# Nanobody variants against a Knr4/Smi1-like domain protein

The starting design was a nanobody modelled against helices and loops of a Knr4/Smi1-like domain-containing protein from Myxococcota.

Target: MTFNDLSELLQINPTKSFGQGVSDAEIDTASAELEVDLTGGYRLFLKRFGWGGVGSIELFGLGVDVPPYLSLTAMTRSEREEMSPALPVYLIPLMNDGGGNLYCLDSRGAGEPPVVLWDHTAGEQQEPTRVASDFTMWLAERVEREMEME

Starting design: QVQLQESGGGLVQPGGSLRLSCAASSFTFGWYAMSWVRQAPGEGREWVSYISYDGSETYYADSVKGRFTIARDNVKNTLYLLMDSLKSDDTAVYYCARVHPYGPKRYKFNGRAVWGQGTQVTVSS

This is the structural model for those sequences.
Amino acid sequence: MTFNDLSELLQINPTKSFGQGVSDAEIDTASAELEVDLTGGYRLFLKRFGWGGVGSIELFGLGVDVPPYLSLTAMTRSEREEMSPALPVYLIPLMNDGGGNLYCLDSRGAGEPPVVLWDHTAGEQQEPTRVASDFTMWLAERVEREMEME
Amino acid sequence: QVQLQESGGGLVQPGGSLRLSCAASSFTFGWYAMSWVRQAPGEGREWVSYISYDGSETYYADSVKGRFTIARDNVKNTLYLLMDSLKSDDTAVYYCARVHPYGPKRYKFNGRAVWGQGTQVTVSS
């Protein structure tokens, strides 16, 4: 499934709740602030939707109306600077798992980053667990699970 | 270093009222939901109340509904608990807690909370 295919499915979902898409300039400003690259499917999500999701899915993002608990910049800075264990700078948080763990993009490798899980109980020295090959794959699986629970 | 300092506890007769305050510093108060939690002697911690980051959503344990009111002032970085119609069962140390900055579905205490020092509330005739 491509990001465009997934995006169309999200748009018709009656439980949708999204912000407004943001510009490349806004994304580049956030990228510079956080010292990470914002690329791949997640960048496409930011441009199209800004923040939000469907059902119980609530993705971090950008936008003038983004609440702090869904703000990519506020949440990343909170997790790096004000929470324990401190979030490594190479992780880009996408969503809370419901128990305080974070699904994140792992920006250490070349190419589009995989999605990993950062376990808040495992300490700062943990190696995050890989959960999906990329953002689009991860989000498609989450949306499918959400629909099955309805 | 995150700091939470409770105050306003004390000795009060049944049916009385108290206002607890929690001063927050060294973190960005308006990013976080907050909770009150209490611990009676010899017991585990009991969640009391929750307030969202902007104060728009509040939740209460059944044991305190209608008697307690949670509020926050994001300009003064202060959390409040207004307690009315106090009962002996309300005797406990009361802690404010910074909870993970989740939406309303996460109002219960979790393992990532940061705690204050506590303030004693004693309800006795």
């Amino acid at each position: 499934m491509t990001f465009n295919d997934l995006s169309e499915l999200l748009q018709i979902n009656p439980t949708k709740s999204f912000g407004q898409g943001v510009s490349d300039a806004e994304i580049d400003t956030a990228s510079a602030e956080l010292e990470v690259d914002l690329t791949g499917g997640y960048r496409l999500f930011l441009k199209r939707f800004g923040w939000g999701g469907v059902g119980s899915i609530e993705l971090f993002g950008l936008g003038v109306d983004v609440p702090p608990y869904l703000s990519l910049t506020a949440m990343t800075r909170s997790e790096r600077e004000e929470m324990s264990p401190a979030l490594p700078v190479y992780l880009i948080p996408l969503m809370n798992d419901g128990g305080g763990n974070l699904y994140c993009l792992d920006s250490r490798g070349a190419g589009e980053p995989p999605v990993v899980l950062w376990d808040h109980t495992a300490g700062e020295q943990q190696e995050p667990t890989r959960v999906a090959s990329d953002f689009t794959m991860w989000l498609a699986e989450r949306v499918e699970r959400e629909m099955e629970m309805e | 270093q995150v700091q939470l300092q409770e105050s306003g506890g004390g000795l009060v007769q049944p049916g009385g009222s108290l206002r607890l305050s929690c001063a927050a510093s060294s973190f960005t108060f308006g990013w976080y939901a907050m909770s009150w939690v209490r611990q009676a002697p010899g017991e585990g911690r009991e969640w009391v109340s929750y307030i969202s980051y902007d104060g728009s959503e509040t939740y209460y344990a059944d044991s305190v509904k209608g008697r307690f009111t949670i509020a926050r002032d994001n300009v003064k970085n202060t959390l409040y608990l207004l307690m009315d119609s106090l009962k002996s069962d309300d005797t406990a140390v009361y802690y404010c807690a910074r909870v993970h900055p989740y939406g309303p579905k996460r109002y219960k205490f979790n393992g990532r909370a940061v705690w204050g020092q506590g303030t004693q509330v004693t309800v006795s005739s």

Numbering is sequential along each chain. In CDR1, T28, W31 and Y32 met the target helix carrying S78 and E82, while Y53 of CDR2 lay against the target's P67–Y69 loop. CDR3 reached target Y69, M83 and N96, and its R112 formed a salt bridge with target E79. All structures and binding changes were computed, and none was checked by measurement.

## Round 1: Y53K, Y102W, R106T

Binder Y53 lay against target P67–Y69, while in CDR3, Y102 hydrogen-bonded to target N96 and R106 grazed target D97 and G98. Replacing them was predicted to impair binding severely. No reliable pose emerged, but lysine may have been a poor substitute for a ring against prolines.

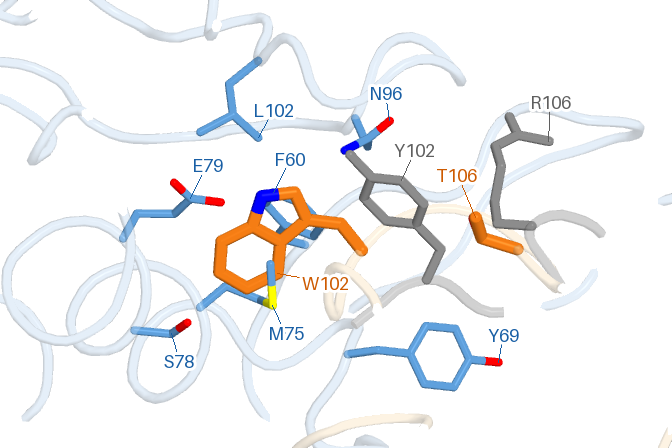
Y102W and R106T are overlaid on the starting pose, with old side chains gray, new ones orange and target residues, including Y69 and N96, blue. Each close-up shows one of several predicted models, with close polar atoms joined by dashes; the text goes by what most predictions agree on, which may be fewer bonds.

## Round 2: W31S, Y32F, Y102F

Binder W31 covered target P68, A74, R77, S78 and E82. Y32 hydrogen-bonded to target S78 and E82, as Y102 did to target N96. Predicted binding was greatly reduced, and the nanobody could not be placed confidently. Losing the indole or either hydroxyl could have contributed.

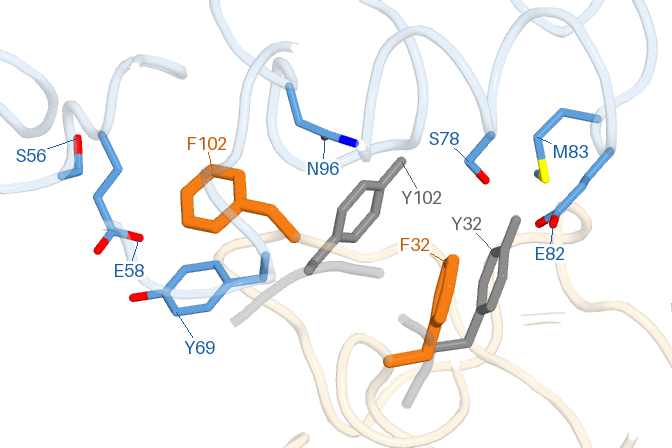
Y102F and Y32F are shown with target S78, E82 and N96.

## Round 3: W31N, P104T, A113F

W31 spanned target P68 and the neighbouring helix, whereas P104 and A113 of CDR3 made no steady contact. The combination was predicted to be highly damaging. The pose became uncertain, possibly through lost tryptophan packing or a reshaped CDR3.

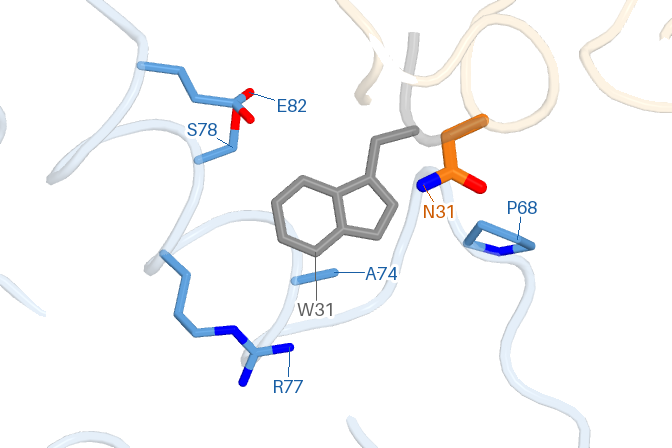
W31N is shown with target P68, A74 and R77.

## Round 4: Y32H, Y102L, R112I

The binder's tyrosines hydrogen-bonded to target S78, E82 and N96, and R112 paired with target E79. Predicted binding was reduced. No dependable pose was obtained, but leucine and isoleucine cannot make polar side-chain bonds, a plausible cost.

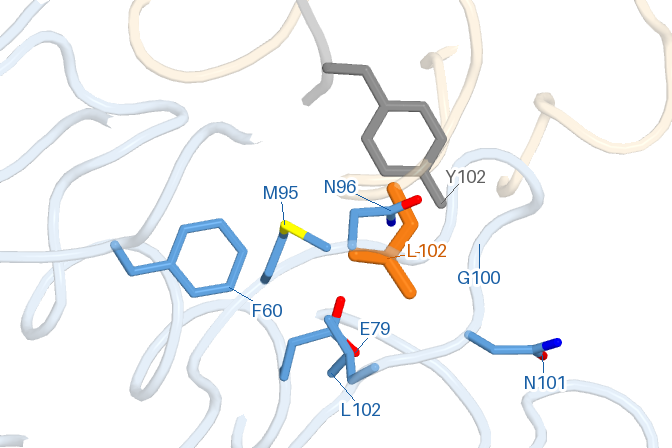
Y102L is overlaid on the starting pose near target E79, M95 and N96.

## Round 5: W31N, P101L, P104T

Binder W31 rested on target P68 and the helix, P101 of CDR3 touched target Y69, and P104 had no steady partner. These edits were predicted to destabilize the complex. With the pose unresolved, lost aromatic packing could not be separated from the removal of loop-stiffening prolines.

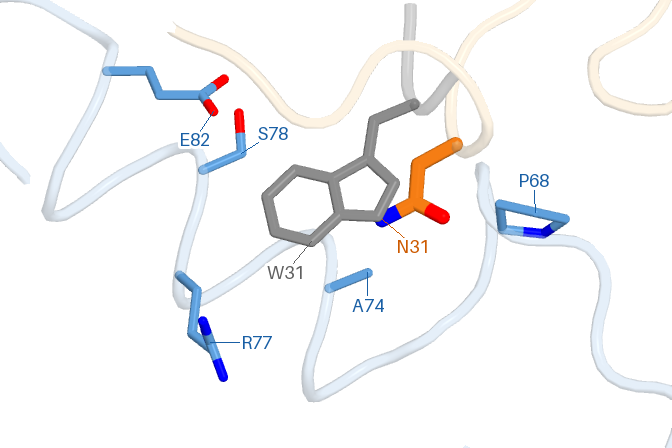
W31N appears beside target P68, S78 and E82.

## Round 6: W31N, P101L, K108D

The same edits at W31 and P101, which touched target P68 and Y69 respectively, accompanied a charge reversal at K108, a CDR3 residue without steady contact. Predicted binding was sharply reduced, leaving no trustworthy pose. Added negative charge near an acidic target may have compounded the packing loss.

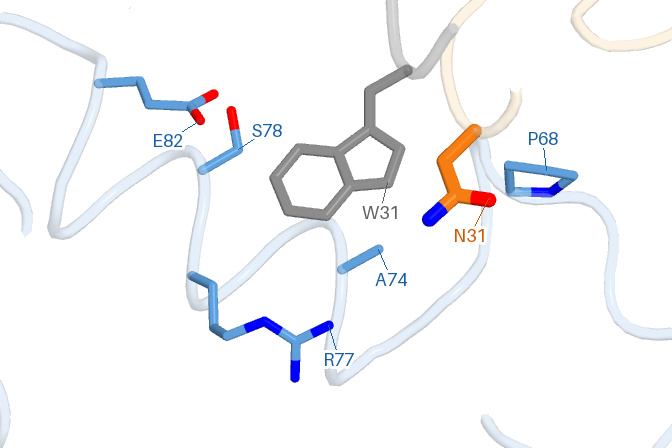
W31N is drawn with target P68, A74 and E82.

## Round 7: Y102G

Binder Y102 both packed against and hydrogen-bonded to target N96. Removing its side chain was predicted to impair binding. The variant had no reliable placement, suggesting that in the otherwise unchanged loop nothing compensated for the tyrosine's contacts.

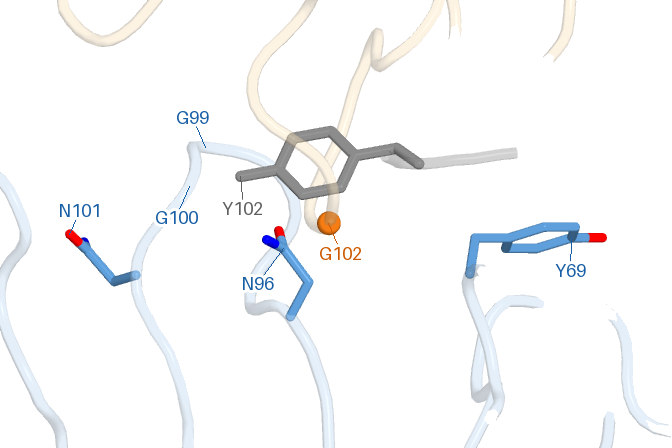
Y102G is overlaid on the starting pose near target Y69 and N96.

## Round 8: G30F, P101A, Y102G

G30 of CDR1 grazed target P68, P101 lay on target Y69, and Y102 bonded to target N96. Predicted binding was greatly improved, and this variant became the current lead.

Binder F30 still only brushed target P68, A101 packed against target G99, and G102 lightly touched target Y69 and N96. Elsewhere, binder V2 gained contact with target E82, Y32 reached target M75, and the H100 backbone hydrogen-bonded to target N96. Since Y102G alone was unfavorable, its companions mattered. Removing the proline and tyrosine together may have let CDR3 settle against the target's glycine-rich loop, although a contribution from F30 could not be excluded.

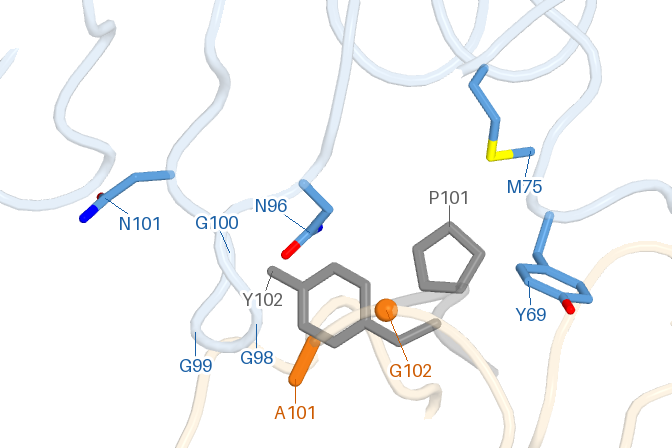
Y102G and P101A are shown with target Y69, N96 and G99.

## Round 9: W31D, S52D, R106G

In the current lead, W31 contacted target P68 and A74, R106 lay against target G98, and S52 of CDR2 had no steady partner. The edits were predicted to destabilize the complex strongly. No clear pose remained, perhaps because packing was lost while the binder grew more negative.

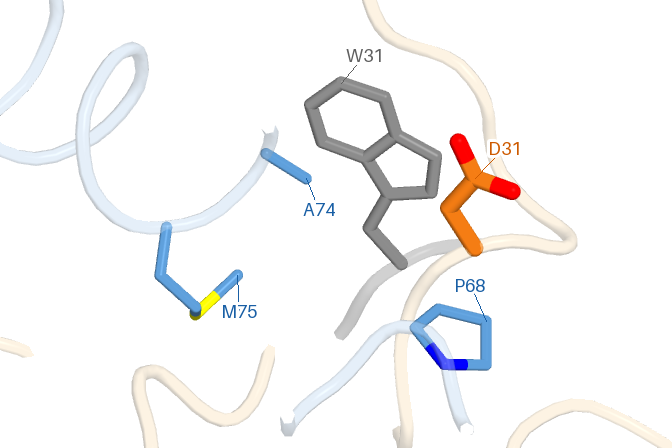
W31D is shown with target P68, A74 and M75.

## Round 10: S26A, F30Y, Y53I

In CDR1, S26 and F30 lightly touched target E82 and P68 respectively, while binder Y53 covered target P67–Y69. This set was predicted to be severely damaging. The geometry was unresolved, but as in round 1, losing the ring at position 53 was a plausible cause.

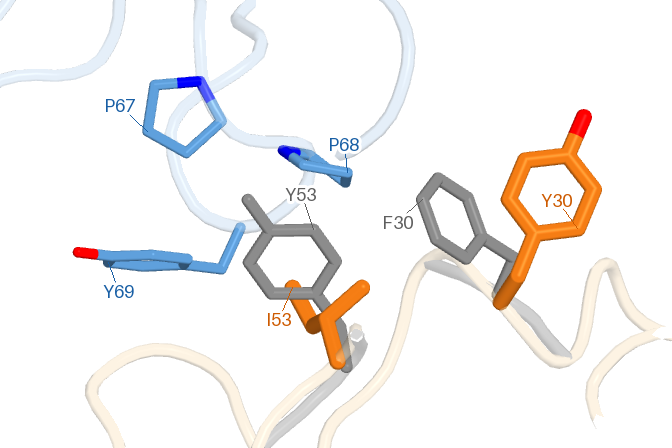
Y53I and F30Y are overlaid on the lead's pose beside target P67, P68 and Y69.

## Round 11: F30D, Y32D, R112T

Binder F30 skimmed target P68, and Y32 engaged target M75, S78 and E82. R112 paired with target E79, packed against target M83, G100 and H120, and bonded to the target backbone. Predicted binding was greatly reduced, with no credible pose. Losing the arginine's network and bringing aspartate near target E82 were both likely liabilities.

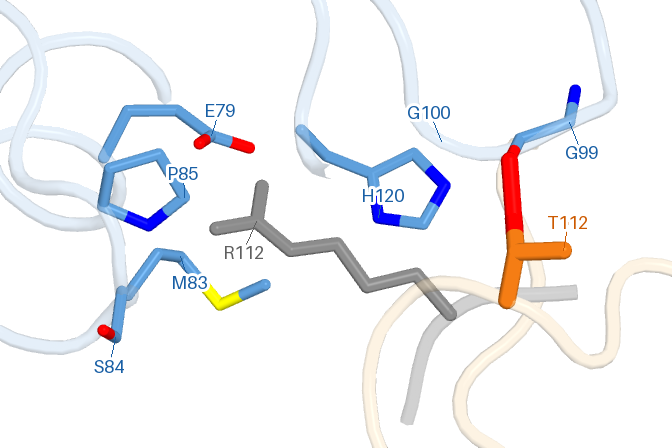
R112T is drawn with target E79, M83, G100 and H120.

## Round 12: W31R, R106I, R112Y

Binder W31 touched target P68 and A74, R106 met target G98, and R112 held the salt bridge to target E79. The replacements were predicted to impair binding heavily. Placement was uncertain, though tyrosine presumably could not reproduce the arginine's charge pairing.

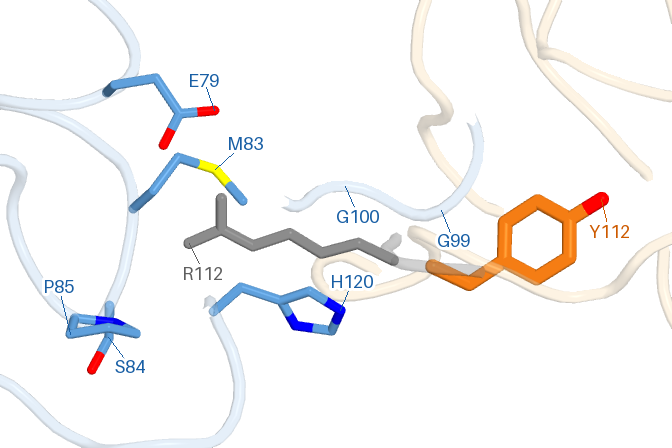
R112Y is overlaid on the lead's pose near target E79, M83 and H120.

## Round 13: W31N, A101L, K105E

Binder W31 rested on target P68 and A74, A101 met target G99, and K105 of CDR3 hydrogen-bonded to the backbone of target G55. Together the edits were predicted to be damaging.

N31 kept only target P68, L101 still touched target G99, and E105 had no steady contact. Binder P104 and R106 also lost their packing against target Y69 and G98. The charge reversal may have loosened this part of CDR3 while the smaller N31 weakened CDR1 packing.

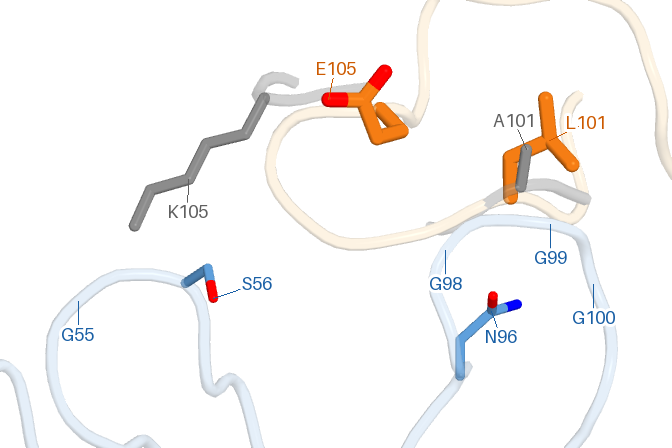
A101L and K105E are shown with target G55, S56 and G99.

## Round 14: A101N

Binder A101 packed against target G99. Asparagine was predicted to be advantageous, and the variant became the current lead. N101 only grazed target N96 and G98, so its direct contacts did not explain the gain. A small polar side chain may suit the exposed backbone there.

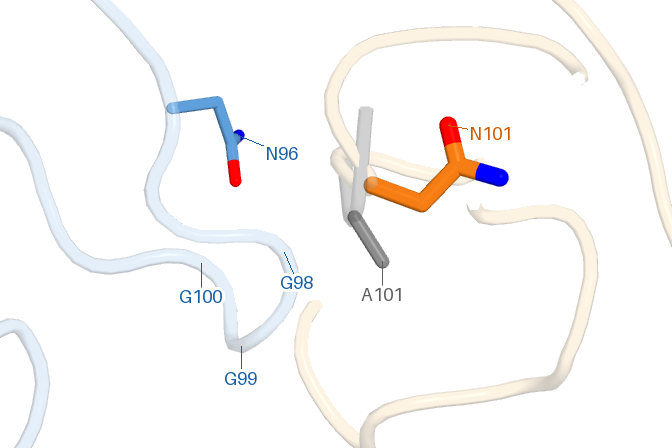
A101N is shown with target N96, G98, G99 and G100.

## Round 15: V99G, N101P, K105P

In CDR3, V99 had no steady contact, N101 brushed target N96 and G98, and K105 engaged target G55 and E58. Predicted binding was sharply reduced, and no pose could be assigned confidently. A glycine and two prolines may have distorted the loop, besides removing the lysine's contacts.

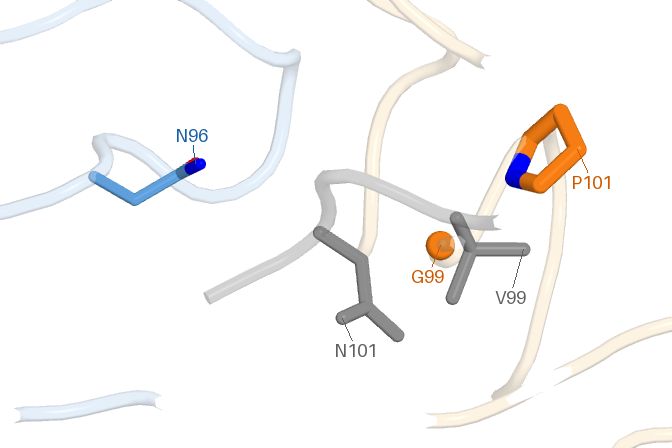
N101P and V99G are overlaid on the lead's pose near target N96.

## Round 16: Y32S, Y53L, V114I

Binder Y32 engaged target M75 and S78, Y53 covered target P67–Y69, and V114 of CDR3 touched target M83. These edits were predicted to destabilize the complex greatly. The pose was indeterminate, and losing the aromatic rings seemed a likelier cause than the conservative V114I.

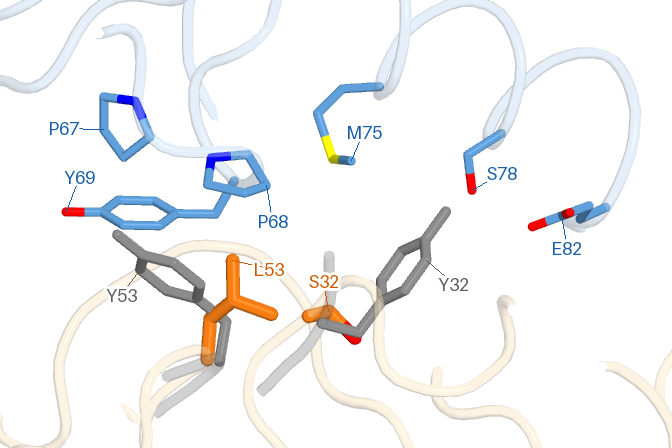
Y32S and Y53L are overlaid on the lead's pose with target P67–Y69, M75 and S78.

## The final design: G30F, P101N, Y102G

The round 14 variant was the best overall, with predicted binding greatly improved over the start.

Final design: QVQLQESGGGLVQPGGSLRLSCAASSFTFFWYAMSWVRQAPGEGREWVSYISYDGSETYYADSVKGRFTIARDNVKNTLYLLMDSLKSDDTAVYYCARVHNGGPKRYKFNGRAVWGQGTQVTVSS

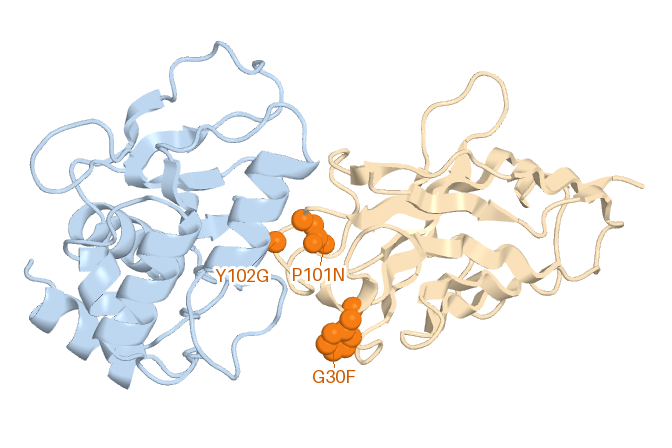
The final complex shows the target in pale blue and the binder in pale orange, with the G30F, P101N and Y102G changes as orange spheres.

## What the target wants from a binder

The predictions favored aromatic side chains at binder positions 31, 32 and 53: tryptophan against target P68 and A74, tyrosine at target M75 and S78, and tyrosine over target P67–Y69. They also favored a basic CDR3. In the final model, binder R112 and R98 formed salt bridges with target E79 and E82 respectively, and K105 reached target G55 and E58. Binder H100, R112 and V114 packed around target M83, while binder R106 and N110 bonded to the backbone of target D97 and G98.

Near the target's glycine-rich loop, the preferred pairing was asparagine at binder position 101, ahead of alanine, with glycine at 102. That glycine was favorable only in a design that also carried F30 and lacked P101.

The predictions disfavored variants that stripped the rings at 31, 32 or 53, replaced R112, added acidic residues or put new prolines in CDR3. Those edits always came in combination, so their individual costs remained inferences.